Side-chain swaps in a minibinder against a Hydra centrosomal protein

A helical leucine, set among glutamates in the sequence, marked the binding site on the target, the centrosomal protein of 95 kDa-like from Hydra vulgaris. All structures were modeled, and every effect on binding was a prediction drawn from them, not a measurement.

Target sequence, possibly a single domain: MAISKSDDDLIGLANNIVDKLNLSPSILTINQCNHFFFVQVYESILGEKPPGLNSSPVSIEDQIHNVQVVVDSLATDVLDMDLSHIDVQGIVQQNKVQVKNLLEVFDGLLDCLLEELNYEDNFYECTKNKGDDQTKINNSNQN

Starting binder, 65 residues: SRMLDKLSEEDREIFFEIKRRVRAAEEPSEALVARLLEAMRVKGLPEGLAKNHMQKELAEHAAAQ

Predicted complex (target, then binder):
């Protein structure tokens, strides 16, 4: 098995997502960043499958469909963003650039949502002192 | 926060109560967790992430005990 530097970076990004979501198993190869993985990540975040998901994908076209409904839901229902730069066929064919593009979308989404879930820590710190959002974890009031 | 703004005031209070217990390394009430997660599900919010985050945060604080 040959692993390139770019493979290590991509695998690291995927495992950051896995760790943030407390999923298993860890990602060891780029092949694991497939249509099942992206559906799993979507469901772990949103608590439900994206609308229109094929529950029993068999063909490549089914796999493309399932990644496409993930991307479409992220674009319109979750982020309200244009994600037309993501080539779903490329993702299913394991094109590293396209896989990375979608991983980055999920990683950014997770960072935003985790910041919101930690919102209370910033408030407990004191009633204000909020020039910046929350990058600061210092929290003496909390304890 | 956009996520918390979508919850009713009552459900936000439940979120903060759960968070207080988790930060004290105390397991939150199953009934309160179920209420929050259902309220989030109804509003299309990421209840799966919230559940996983609560569990991870609780484990972290328990380990610090």
């Amino acid at each position: 098995m040959a692993i390139s530097k770019s493979d290590d970076d991509l695998i690291g990004l995927a495992n950051n997502i896995v760790d943030k979501l407390n999923l298993s198993p860890s990602i060891l190869t780029i092949n694991q960043c497939n249509h099942f993985f992206f559906v799993q990540v979507y469901e772990s975040i949103l608590g439900e499958k994206p609308p229109g998901l094929n529950s029993s994908p068999v063909s490549i076209e089914d796999q493309i469909h399932n990644v496409q409904v993930v991307v479409d839901s992220l674009a319109t229902d979750v982020l309200d963003m244009d994600l037309s730069h993501i080539d779903v066929q490329g993702i299913v064919q394991q094109n590293k650039v396209q896989v990375k593009n979608l991983l980055e979308v999920f990683d950014g989404l997770l960072d935003c949502l985790l910041e919101e879930l930690n919102y209370e820590d910033n408030f407990y710190e004191c009633t204000k002192n909020k020039g910046d959002d929350q990058t600061k974890i210092n929290n003496s009031n909390q304890n | 926060s956009r996520m918390l703004d979508k919850l009713s005031e009552e459900d936000r209070e439940i979120f903060f109560e759960i968070k207080r217990r988790v930060r004290a390394a105390e397991e939150p009430s199953e009934a309160l967790v179920a209420r929050l997660l259902e309220a989030m599900r109804v509003k299309g919010l990421p209840e799966g992430l919230a559940k996983n985050h609560m569990q991870k945060e609780l484990a972290e604080h328990a380990a610090a005990q």

That leucine, target Leu117, formed a hydrophobic patch with Ile45, Leu110, Leu113 and Leu114. Binder Leu49, near the start of helix 3, lay against this patch, while helix 1 and the N-terminal loop made flanking contacts. Each variant was built on and compared with the working design, the best one up to that point.

The first variant combined p.Leu45Lys and p.Ala50Arg. Binder Leu45, in the loop before helix 3, had grazed target Leu46, and Ala50 had rested on target Leu117. The pair was predicted to be very harmful. No reliable binding pose emerged, possibly because both swaps put charge beside hydrophobic surface.

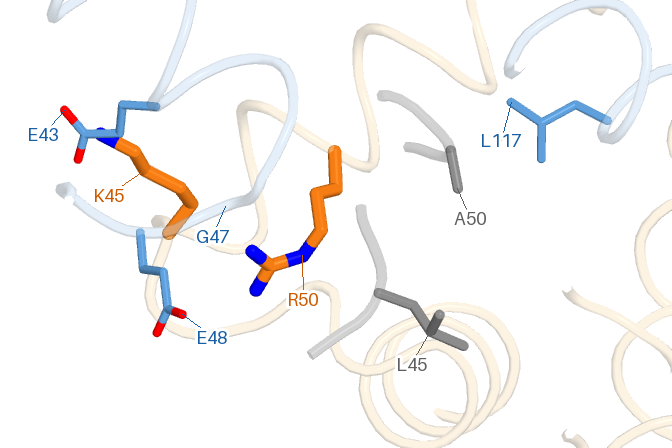
The swaps p.Leu45Lys and p.Ala50Arg on the earlier pose, with old side chains gray, new ones orange, and target Glu43, Gly47, Glu48 and Leu117 blue. Throughout, dashed lines are the polar contacts of just the one model drawn; the text follows the consensus of the predictions, so the two can differ.

Next, p.Ala50Arg was paired with p.Gly48Glu, at a helix 3 glycine that had lightly touched target Ser44, Ile45 and Gly47. This variant came out far behind and could not be placed with confidence. Crowding at the glycine or charge beside target Leu117 could have been responsible.

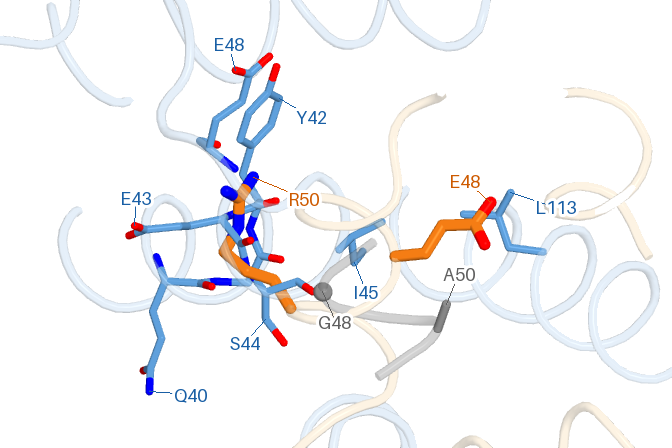
The swaps p.Gly48Glu and p.Ala50Arg laid onto the earlier pose near target Ser44, Ile45 and Leu113.

The swaps p.Gly44Glu and p.Leu45Ala changed the binder loop, where Gly44 had no lasting target contact and Leu45 only a marginal one. Binding was predicted to be much weaker, with no dependable pose. Those sparse contacts did not explain the loss, although the loop may have needed its flexible glycine or bulky leucine to position helix 3.

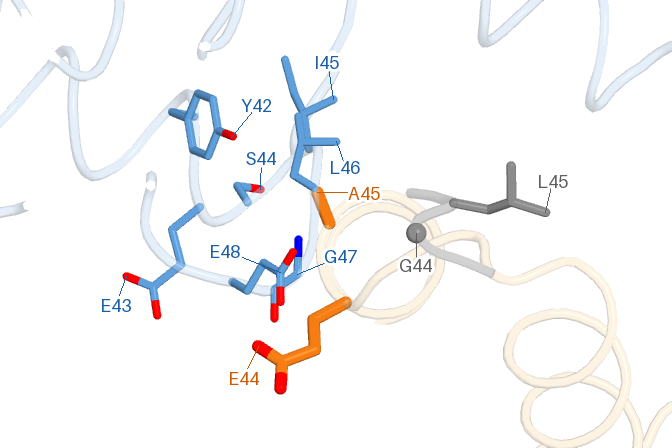
The swaps p.Gly44Glu and p.Leu45Ala on the earlier pose, beside target Tyr42 through Glu48.

Another variant joined p.Ser1Lys to p.Leu45Asn, replacing residues that had brushed target Glu116 and Leu46, respectively. It fell far behind in the prediction, and its placement was uncertain. Lysine, alanine and asparagine at binder position 45 had now all accompanied large losses, suggesting a structural role for leucine, though none was tested alone.

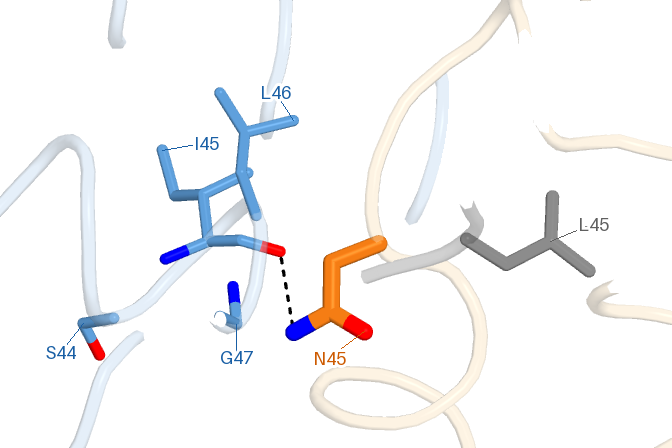
The swap p.Leu45Asn with target Ser44, Ile45, Leu46 and Gly47.

In p.Leu4Asp with p.Glu47Phe, the old leucine had leaned on target Tyr119 and the old glutamate on target Gly47. The combination was predicted to be strongly harmful. No trustworthy complex resulted, and the loss of a nonpolar partner for the tyrosine was one possible cause.

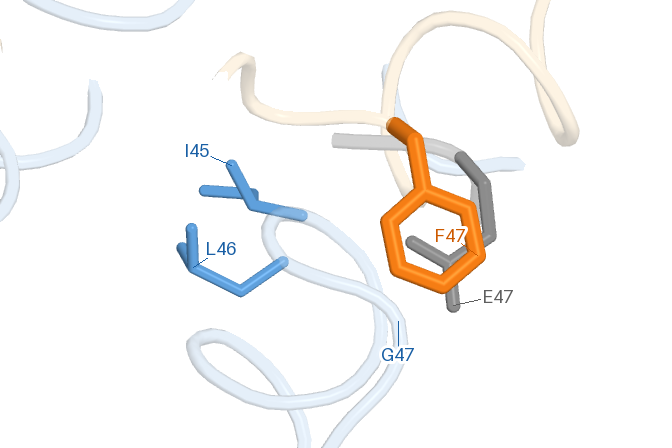
The swap p.Glu47Phe with target Ile45, Leu46 and Gly47.

The same binder positions received p.Leu4Ile and p.Glu47Asn, together with p.Gly48Ser at the glycine beside target Ile45. This variant was predicted to bind much more weakly and had no settled pose. Even serine may have been too large at position 48, but the other swaps could not be excluded.

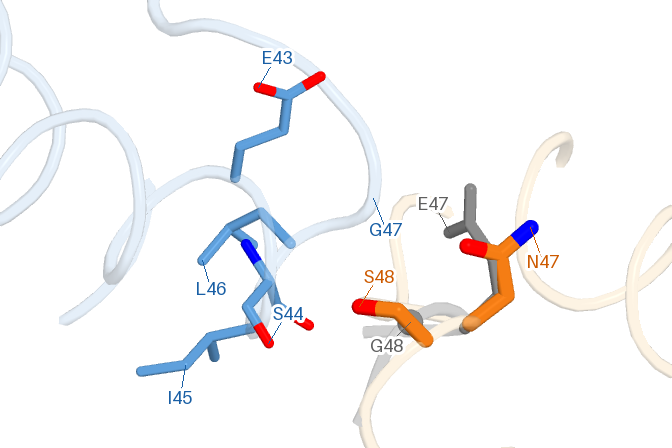
The swaps p.Glu47Asn and p.Gly48Ser on the earlier pose, beside target Glu43 through Gly47.

On helix 1, p.Phe16Trp was combined with p.Arg23Gln. Binder Phe16 had skimmed target Glu120 and Tyr124, while Arg23 had no regular partner on the target. The variant came out behind. Trp16 packed against target Glu120 and the binder shifted, so the new contact may have come at the expense of the overall fit.

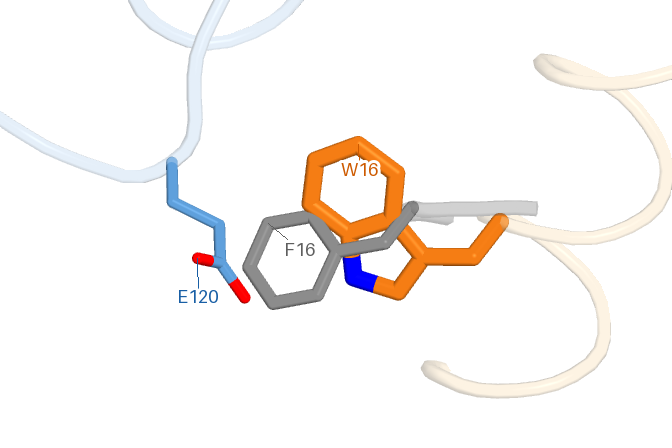
The swap p.Phe16Trp with target Glu120.

The swaps p.Leu4Phe and p.Leu49Phe made two leucines aromatic. Binder Leu4 had touched target Tyr119, and Leu49 had covered the hydrophobic patch while forming a backbone hydrogen bond with target Ser44. The predicted effect was very harmful, leaving no credible pose. A rigid ring plausibly fitted the patch less well than branched leucine, although position 4 could also have contributed.

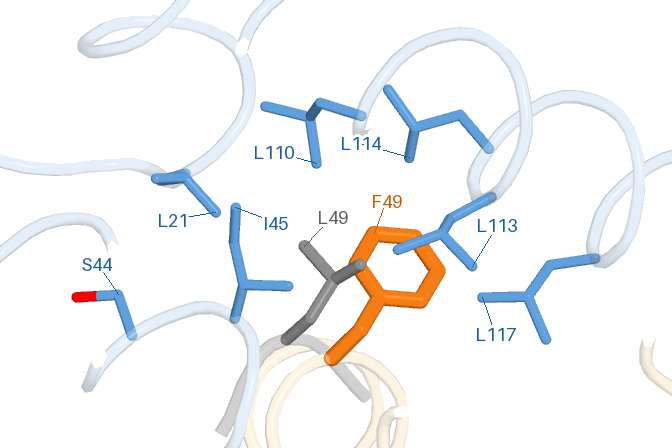
The swap p.Leu49Phe among target Ile45, Leu110, Leu113, Leu114 and Leu117.

Helix 3 then received p.Glu47Gly and p.Lys56Arg. Binder Glu47 had lain against target Gly47, and Lys56 had hydrogen-bonded to the backbone of target Asp19. The variant came out far ahead and became the working design. Arg56 kept that bond, and the new glycine only grazed target Ile45 and Leu46. Binder Lys19 gained packing on target Tyr119, while Met3 lost its packing on target Leu113. Removing a negative charge near target Glu48 may have helped, as may arginine's broader hydrogen-bonding group, but the effects were not separated.

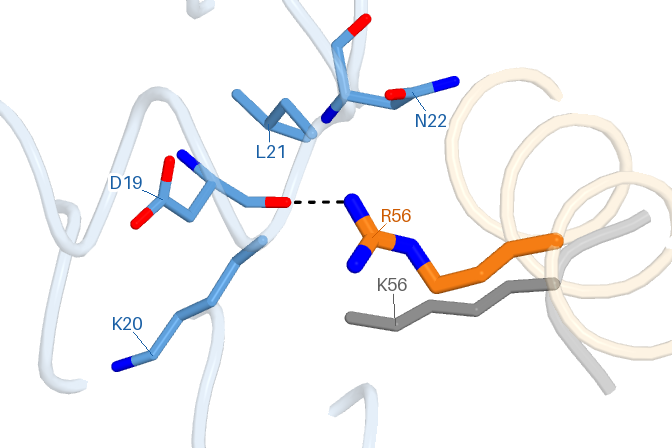
The swap p.Lys56Arg with target Asp19, Lys20, Leu21 and Asn22.

On this background came p.Gly48Phe and p.His53Tyr. Binder Gly48 had shared a backbone hydrogen bond with target Ile45, and His53 had packed on target Leu114 and Leu117 and bonded to Asn118. Much weaker binding was predicted, without a reliable pose. A ring at position 48 probably obstructed the close approach of the backbones, and tyrosine may have been too large for the histidine's place.

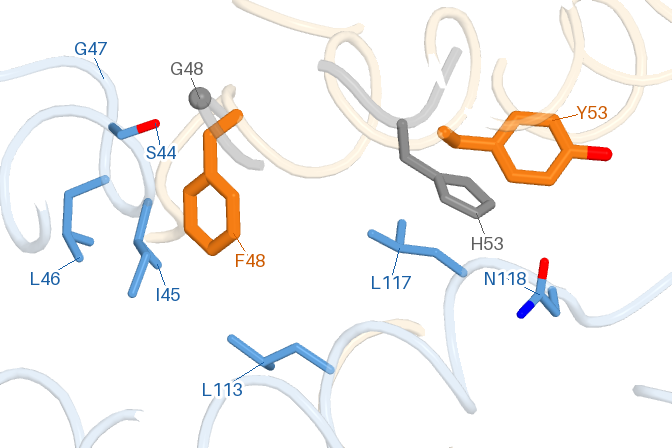
The swaps p.Gly48Phe and p.His53Tyr on the earlier pose near target Ile45, Leu117 and Asn118.

The pair p.Gly48Val and p.Arg56Asp altered residues that had bonded to the target backbone at Ile45 and Asp19. It finished far behind in the prediction. The binder moved, leaving Val48 loosely against target Leu21 and Asn22 and Asp56 without a steady partner. New contacts, including a bond from binder Asn52 to the backbone of target Lys20, evidently did not compensate. Valine likely crowded the backbone contact, and a charged aspartate side chain could not replace arginine as a hydrogen-bond donor.

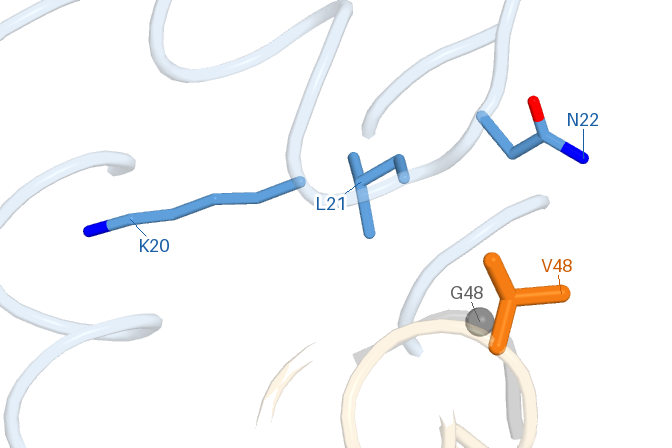
The swap p.Gly48Val near target Lys20, Leu21 and Asn22, with the old binder laid onto the new pose.

Two helix 1 arginines were exchanged in p.Arg12Thr and p.Arg23Gln. In the working design, Arg12 had packed on target Tyr124, close to the like charge of target Lys128, and Arg23 had formed a salt bridge with target Glu120. The swaps were predicted to be harmful. Thr12 made no stable contact, Gln23 scarcely reached the glutamate, and binder Leu4, Asp5 and Phe16 lost contacts with target Tyr124. These losses apparently outweighed any relief of charge repulsion.

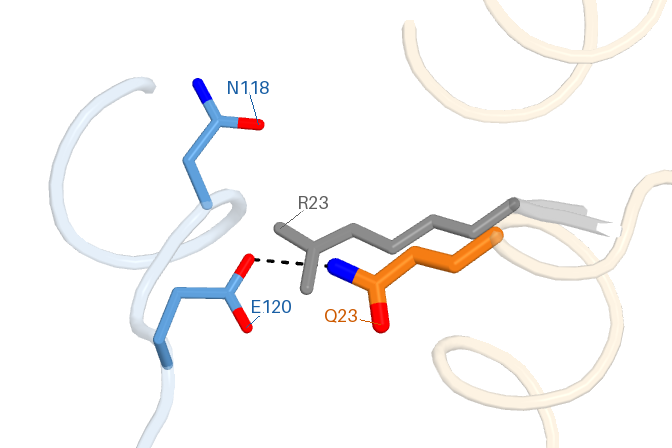
The swap p.Arg23Gln with target Asn118 and Glu120.

The next variant carried p.Gly47Arg and p.Ala50Met. Binder Gly47 had been in faint contact with target Ile45 and Leu46, as had Ala50 with target Leu117. It was predicted to bind more tightly, and both swaps were kept. Arg47 packed on target Gly47, bonded to its backbone and formed a salt bridge with target Glu48. Met50 settled onto target Leu117, while binder Lys19 lost its packing on target Tyr119. Either swap could have supplied the gain, since arginine complemented an acidic loop and methionine offered reach without the charge of the earlier Arg50.

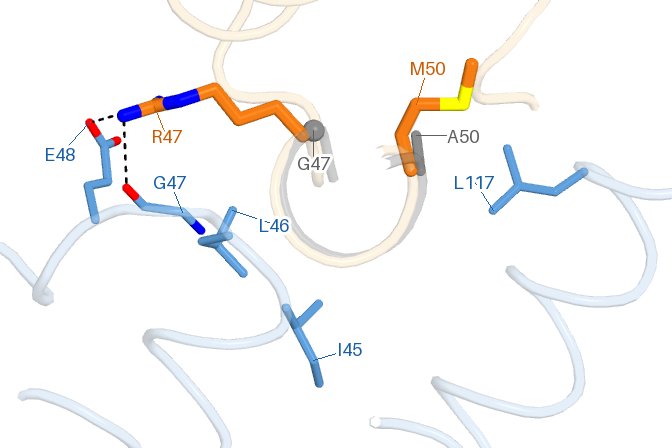
The swaps p.Gly47Arg and p.Ala50Met with target Gly47, Glu48 and Leu117.

The swaps p.Arg2Met, p.Glu13Ala and p.Phe16Trp followed. Binder Arg2 had just reached target Glu116, Glu13 had made no persistent contact, and Phe16 had rested on target Glu120, Asp121 and Phe123. The set was predicted to be helpful and was carried forward. Met2 packed on target Leu109 and Leu113 and bonded through its backbone to Glu116, and binder Met3 regained target Leu113. Ala13 and Trp16 had no steady contacts, and the links from binder Arg23 to target Glu120 and from binder His53 to target Asn118 were lost. Wider hydrophobic coverage by Met2 was a plausible explanation, though no variant isolated it.

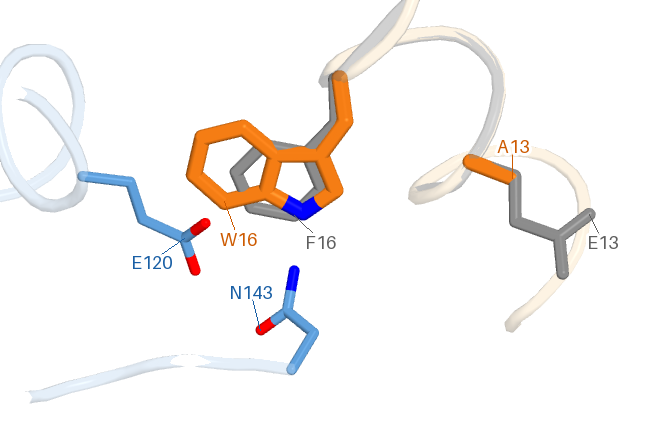
The swaps p.Phe16Trp and p.Glu13Ala near target Glu120 and Asn143, with the old binder laid onto the new pose.

In p.Met3Phe with p.His53Gln, both old residues had touched target Leu117, and Met3 had also lain on target Leu113 and Glu116. The variant came out behind. Phe3 held target Glu116 and Leu117 but not Leu113, Gln53 packed on target Leu114 instead, and binder Met2 left target Leu109. Flexible methionine may have followed this surface better than a ring, though the glutamine could have shared in the loss.

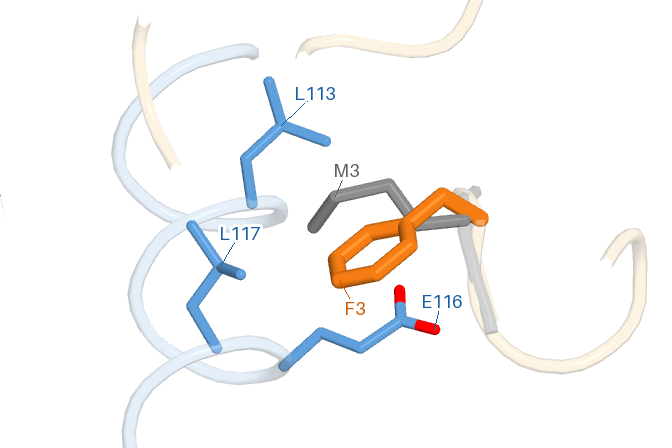
The swap p.Met3Phe with target Leu113, Glu116 and Leu117.

A further variant combined p.Arg23Phe, p.Asn52His and p.Arg56Phe. Binder Arg23 had formed a salt bridge with target Asp121, Asn52 had skirted target Lys20, Leu21 and Asn22, and Arg56 had bonded to the backbone of target Asp19 and Lys20. It was predicted to bind far more weakly. Neither phenylalanine engaged the target steadily, and His52 only brushed target Leu21 and Ser44. Losing the arginines' polar contacts probably outweighed a restored bond from binder His53 to target Asn118.

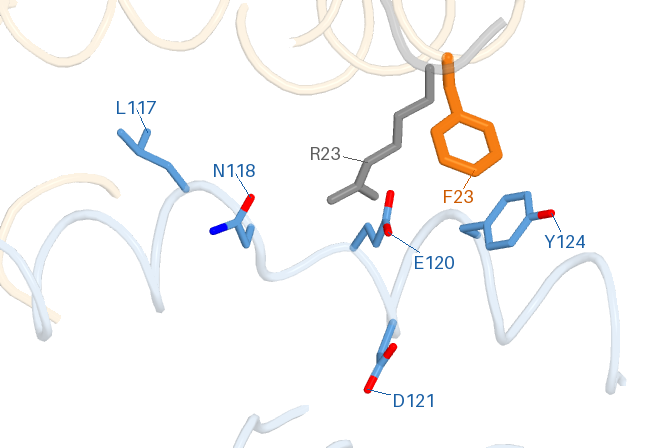
The swap p.Arg23Phe with target Leu117, Glu120, Asp121 and Tyr124.

The best design overall differed from the start by p.Arg2Met, p.Glu13Ala, p.Phe16Trp, p.Glu47Arg, p.Ala50Met and p.Lys56Arg. It came out far ahead of the starting binder, with a confidently predicted interface.

Final binder: SMMLDKLSEEDRAIFWEIKRRVRAAEEPSEALVARLLEAMRVKGLPRGLMKNHMQRELAEHAAAQ

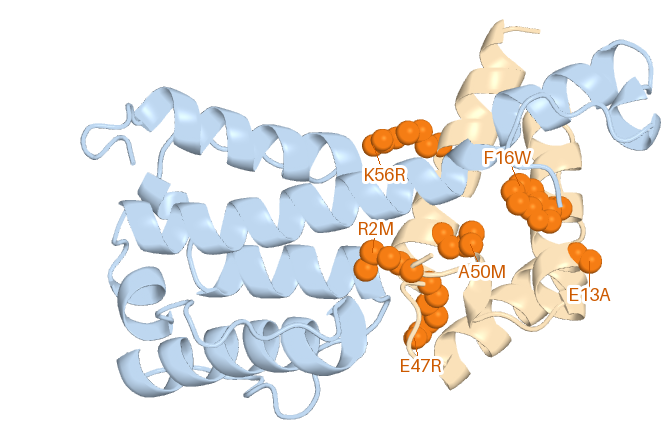
The whole final complex, with the target pale blue, the binder pale orange and side chains that differ from the start as orange spheres.

Because swaps always came in groups, preferences at single positions remained inferences. The predictions favored non-aromatic hydrophobic side chains over the target's leucine-rich patch: binder Leu49 at the center, Met50 on target Leu117, and Met2 and Met3 along target Leu109 and Leu113, with their backbones bonded to Glu116. Binder Phe15, Pro46 and His53 completed the packing, and Gly48 lay backbone to backbone with target Ile45. At the rim, the predictions favored arginine at binder position 47 for target Glu48, at 23 for target Glu120 or Asp121, and at 56 for the backbone of target Asp19 and Lys20. They disfavored variants that added any side chain at binder position 48, replaced Leu4 or Leu45, put arginine at 50 or a ring at 3 or 49, or removed the positive charge at 23 or 56.